User: The target is the PpiC domain of the foldase PrsA from Clostridium tetani.

Target sequence: KPTFHAQHVLVKTEEEAKKVKARLDKGEDIKKIAKELSIDPSAKENSGDLGKAPYSSMVKPFADAIVKLNKGEISQPVKSQFGYHVIKLID

Starting minibinder: MKKKKKLRELFQDPEFKKLFKDLLDILKEVVKEEGKEGDYENIDDERIHRRVKKRYKERGGKEEIPKDLFLFVVTFAINN

In silico complex, binder last:
Amino acid sequence: KPTFHAQHVLVKTEEEAKKVKARLDKGEDIKKIAKELSIDPSAKENSGDLGKAPYSSMVKPFADAIVKLNKGEISQPVKSQFGYHVIKLID
Amino acid sequence: MKKKKKLRELFQDPEFKKLFKDLLDILKEVVKEEGKEGDYENIDDERIHRRVKKRYKERGGKEEIPKDLFLFVVTFAINN
């Protein structure tokens, strides 16, 4: 029932994800990083924007990470079957 | 494929599901032919990308296979 709006960068390895996290923590724009580095096939067009969605519509590791974030916060790297996500909660 | 859906929506699209399955199958074939069956972490990304694209088109594939889509498929193979 609750919804959230998140963005992510998807990369192949944990080391790459840690570098993305560090850049985001320094204030770099997640939209630019997603276009530059994300292997998410949709990222060139949506800049990593996952849109607003119910918590229940996300794969479990992603949903678990989002539940721990405050607005504007950047997750630690999150592994899924698609690689490693770095997630920003927008609201 | 040019229409940009969010990642979670892509696997609900039958055209994307078929493309993904076809590319994954081709990737597995090409890597096996090079003697590296099951070892997707140590492939030459550029050469394997070219071979995957070529075989996809030989089998009637119509979609462009840009580098990010190829790496998405490779990364899935590594993790599954």

Expert: All structures and outcomes discussed here are a structural model's predictions, plausible but untested by experiment.

User: Weaker or stronger: the binder with D68→N?

Expert: Much weaker, by prediction. D68, in the binder's fourth helix, rests against target I39. Asparagine keeps its shape and removes its charge, yet the variant has no reliable docked position, so contacts cannot explain the loss. The starting design remains the baseline.

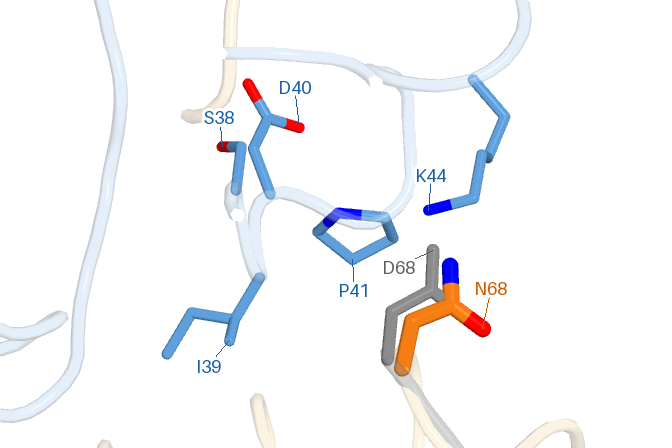
D68→N overlaid on the baseline pose, with the old side chain gray, the new one orange and target residues, including I39, D40 and K44, blue. The close-ups each come from a single predicted structure, whose polar contacts are dashed; the discussion ignores those that don't recur across predictions.

User: Would F72→W help or hurt the interaction with the target?

Expert: Hurt, and badly, in the model. From the fourth helix, F72 fits among target L10, I39, P41 and F82, a hydrophobic cluster well suited to a phenyl ring. With tryptophan, no convincing complex forms, perhaps because the larger ring does not fit.

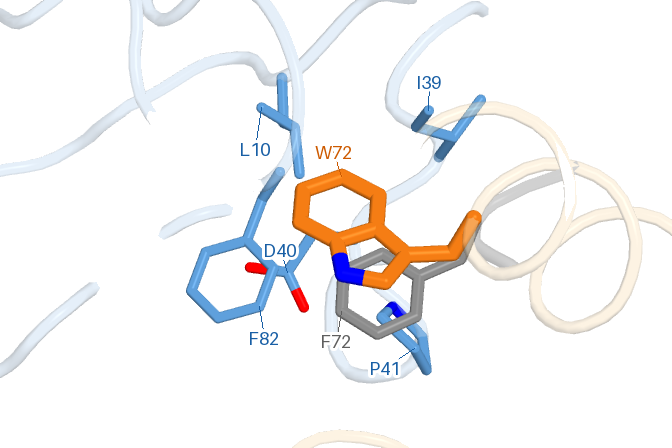
F72→W overlaid on the baseline pose, among target L10, I39, P41 and F82.

User: Explain whether the L71→M variant gains or loses affinity compared with the baseline.

Expert: It loses predicted affinity. Binder L71, in the same helix, lies against target I39, while the variant's placement is uncertain. Methionine is also hydrophobic, so leucine's branched, less flexible shape may be what matters.

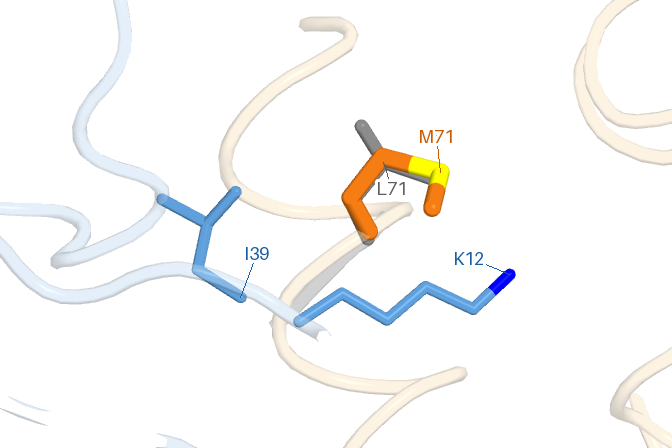
L71→M beside target K12 and I39.

User: Should I expect I78→L to leave binding intact, or change it?

Expert: Expect it to stay about intact. Near the end of the fourth helix, I78 leans on target K12, which leucine only grazes. That close contact seems dispensable, but nothing is gained, and the baseline keeps isoleucine.

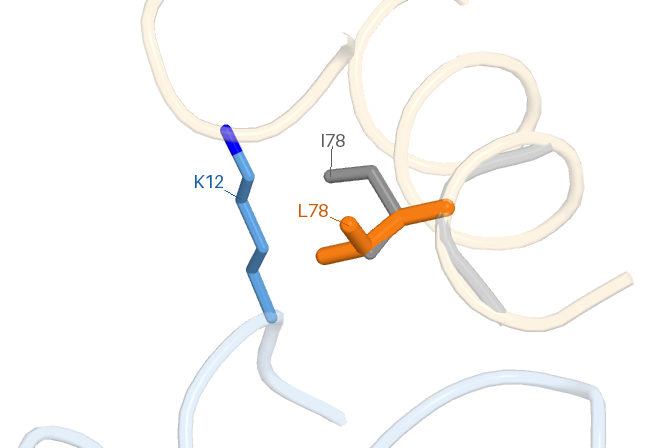
I78→L beside target K12.

User: Is the F11→L + F72→M variant a stronger binder than the baseline?

Expert: No, it is predicted to be far weaker. Binder F11, in the first helix, and F72 both meet target F82, and without their rings the binder finds no dependable position. Lost aromatic packing is a plausible cause, though this step cannot divide the blame.

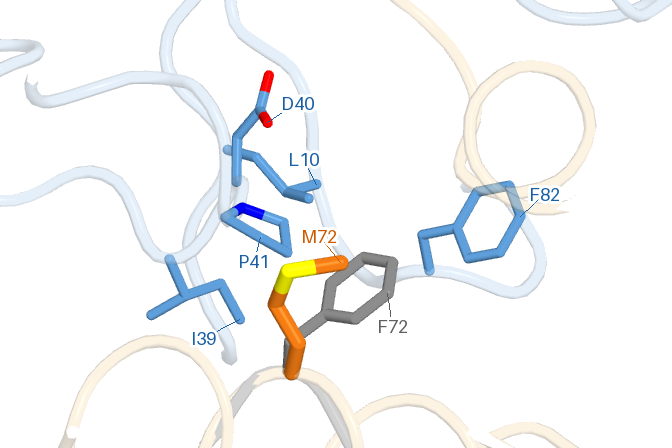
F72→M overlaid on the baseline pose, among target L10, I39, P41 and F82.

User: Weaker or stronger: the binder with L71→A?

Expert: Far weaker in the model, with no trustworthy bound arrangement. Alanine is probably too short to cover target I39 as leucine does. Together with the methionine result, this suggests that both bulk and shape count here.

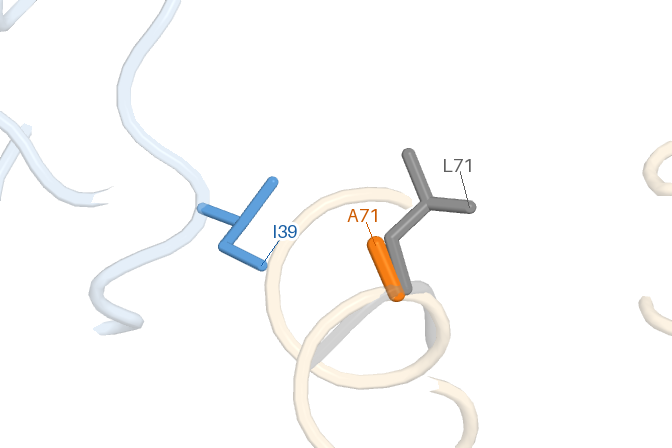
L71→A overlaid on the baseline pose, next to target I39.

User: Would R8→W help or hurt the interaction?

Expert: Help, according to the prediction. R8, in the first helix, hydrogen-bonds to the backbone of target L50 and touches M58. Tryptophan gives up that bond and spreads across target L50, M58, V59 and F62. A broad ring probably suits this nonpolar patch better than a charged side chain. W8 joins the baseline.

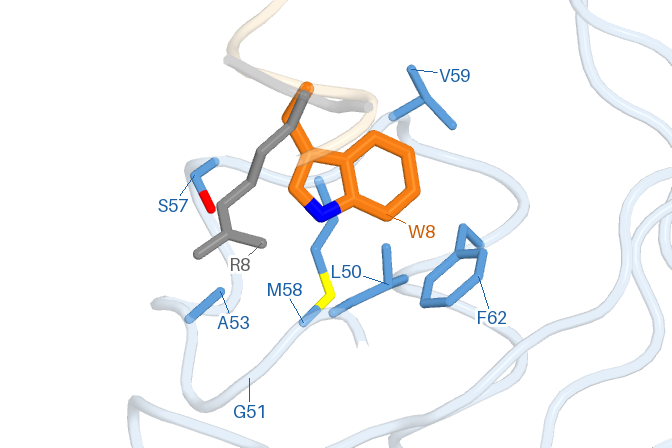
R8→W with target L50, M58, V59 and F62.

User: Explain whether V74→D gains or loses affinity against this new baseline.

Expert: It loses computed affinity. V74, in the fourth helix, only brushes target K12, and aspartate makes no lasting target contact. Binder D45 also loses its salt bridge to K12, and binder D68 its contact with target I39. An acid near a lysine might look attractive, but this one appears to unsettle its surroundings.

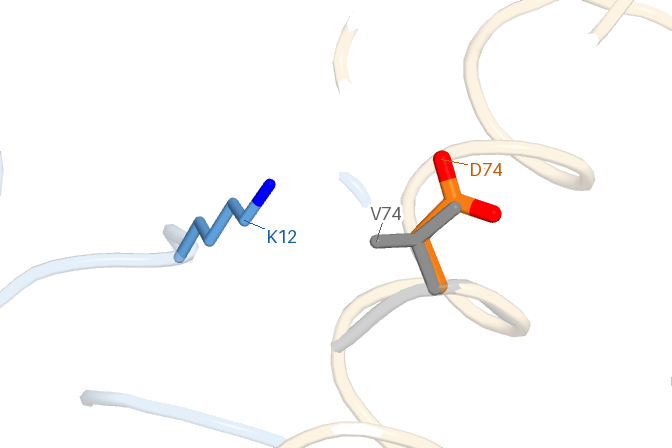
V74→D near target K12.

User: Should I expect K5→I to leave binding intact, or change it?

Expert: Modelled binding stays much the same. In the binder's opening loop, either side chain merely skims target S42 and N46, which may be why the chemistry matters little. Binder L7 picks up a contact with target F82 without evident benefit, so K5 stays.

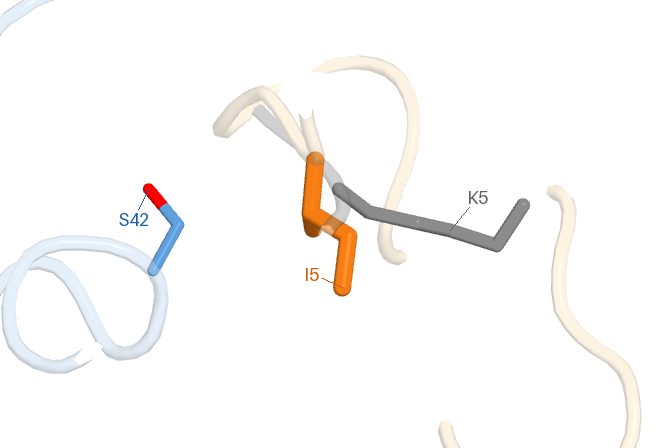
K5→I near target S42.

User: Is the F16→L variant a stronger binder than the baseline?

Expert: No, far weaker by prediction. F16, in the second helix, sits against target P41, and the variant cannot be placed with confidence. Aromatic faces stack well on proline rings, an interaction leucine presumably cannot replace.

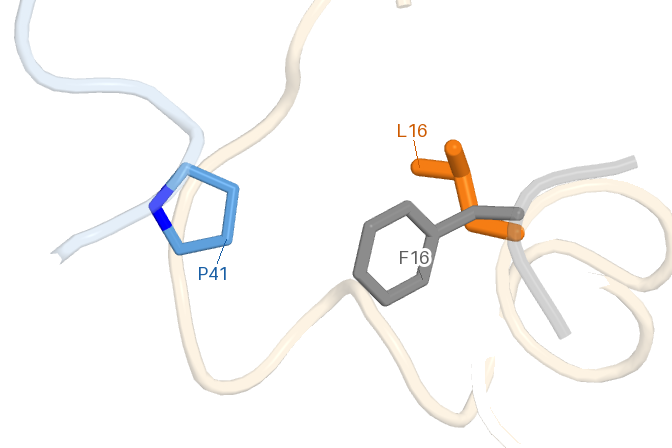
F16→L beside target P41.

User: Weaker or stronger: the binder with F16→Y + D68→Y?

Expert: Much weaker, as computed. Binder Y16 has no steady hold on the target, while Y68 trades target I39 for P41 and K44. Binder L69 loses P41 too, although L7 gains target F82. Packing around the proline seems disrupted, and either mutation could be responsible.

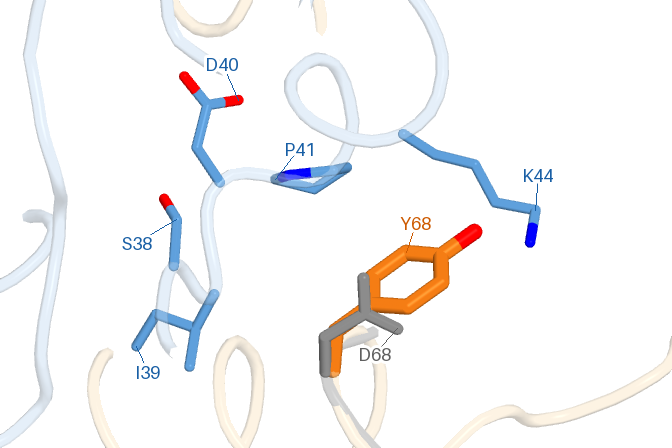
D68→Y with target I39, P41 and K44.

User: Would D68→N help or hurt, now that the baseline carries W8?

Expert: This time it is predicted to help. Binder N68 keeps the contact with target I39, adds K44 and hydrogen-bonds to the backbone of D40. A neutral amide can donate a hydrogen bond and may sit more comfortably beside that acidic residue. Only W8 distinguishes this from the first step, so perhaps its extra anchoring lets asparagine pay off. N68 is carried forward.

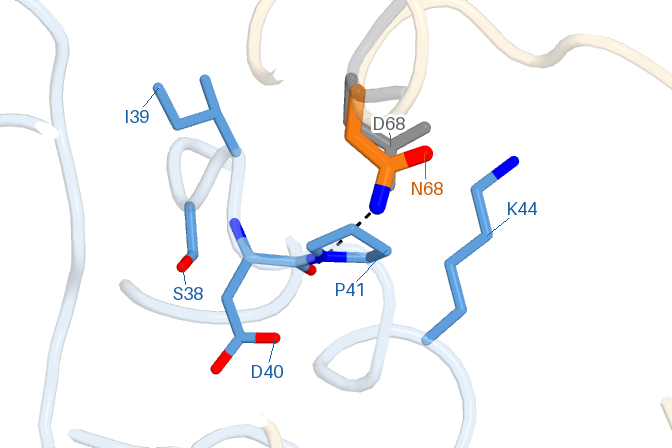
D68→N with target I39, D40 and K44.

User: Explain whether N68→Q + N80→Y gains or loses affinity.

Expert: It loses a great deal of predicted affinity, and no reliable complex emerges. In the baseline, N68 and the terminal N80 hydrogen-bond to the target backbone at D40 and Q81, respectively. A longer amide or a bulky ring could spoil those bonds, but the mutations' effects cannot be separated.

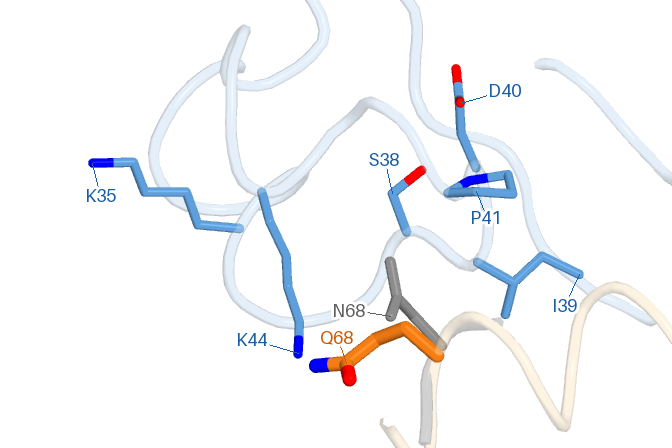
N68→Q overlaid on the baseline pose, near target I39, D40 and K44.

User: Should I expect F72→L to leave binding intact, or change it?

Expert: Expect a large change for the worse. Leucine still meets target I39, P41 and F82 but no longer reaches target L10. Elsewhere, binder N68 loses target K44, L69 loses P41, and N80 loses its bond to Q81. The phenyl ring may be needed to seat the whole helix.

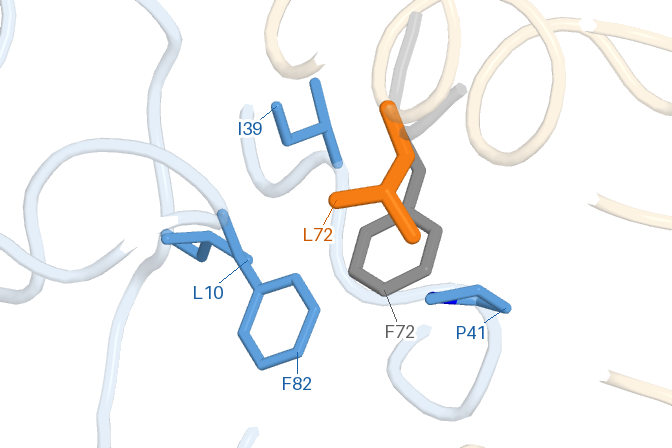
F72→L among target L10, I39, P41 and F82.

User: Is the K6→S variant a stronger binder than the baseline?

Expert: Yes, stronger in the model. K6, in the opening loop, touches target L50 and hydrogen-bonds to the backbone of L50 and K52. Serine stays against L50 without those bonds, so the contacts do not explain the gain. S6 enters the baseline.

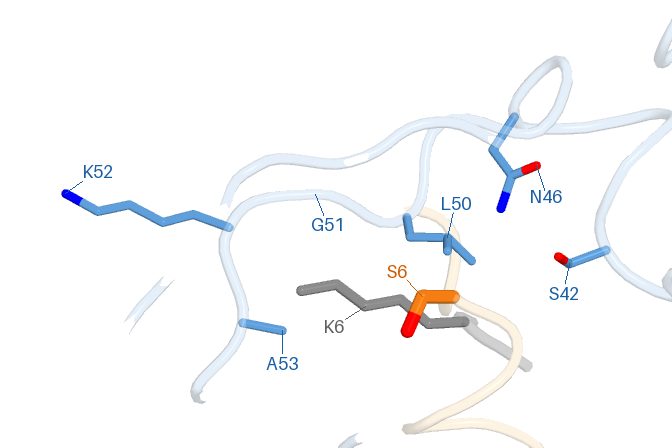
K6→S near target N46, L50 and K52.

User: Weaker or stronger: the binder with K4→G + F11→L?

Expert: Stronger, by prediction. In the opening loop, K4 rests on target E45, whereas glycine hydrogen-bonds to it through its own backbone. L11 retains F11's contact with target F82. Binder L10 gains target S42, while binder K5 loses a backbone hydrogen bond to target N46 and binder L7 leaves F82. Glycine's flexibility may let the loop resettle, but neither mutation can be credited alone. Both are kept.

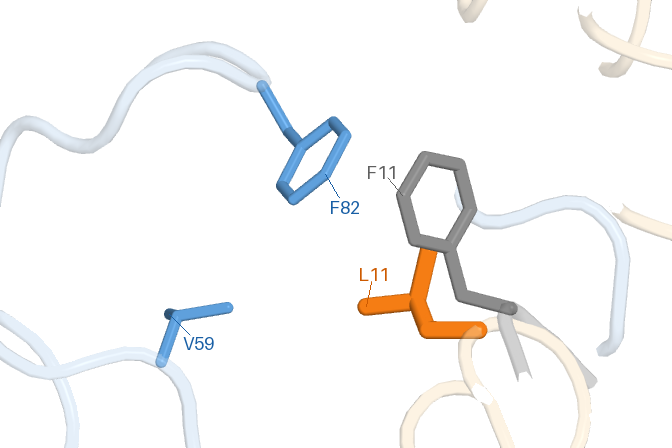
F11→L with target V59 and F82.

User: Which design is best overall?

Expert: The one carrying K4→G + K6→S + R8→W + F11→L + D68→N. It is predicted to bind far better than the start, with a confidently modelled interface.

Its sequence: MKKGKSLWELLQDPEFKKLFKDLLDILKEVVKEEGKEGDYENIDDERIHRRVKKRYKERGGKEEIPKNLFLFVVTFAINN

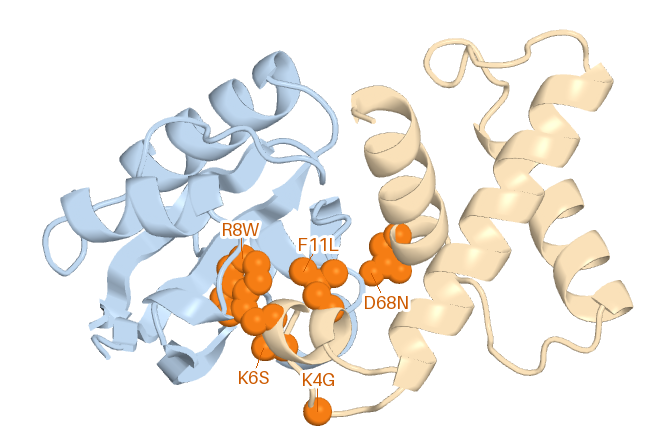
The final complex, with the target pale blue, the binder pale orange and side chains that differ from the start as orange spheres.

User: What does this target want from a binder?

Expert: The predictions favor closely fitted hydrophobic contacts around target I39, P41 and F82. On the binder, that means phenylalanine at 72, leucine at 71 against I39, and phenylalanine at 16 against P41. Tryptophan at 8 covers a further patch formed by target L50, M58, V59 and F62. Position 11 can be leucine, at least alongside G4.

Around that core, they favor serine at 6 and, with W8 present, asparagine at 68. The best design also keeps binder D45 paired with target K12, and binder N80 bonded to the backbone of target Q81. Binder positions 5 and 78 tolerate the swaps tried.

They argue against enlarging or shrinking F72, replacing L71 with alanine or methionine, removing the ring at 16, and putting aspartate at 74. As position 68 shows, a mutation's predicted value can reverse when another part of the binder changes.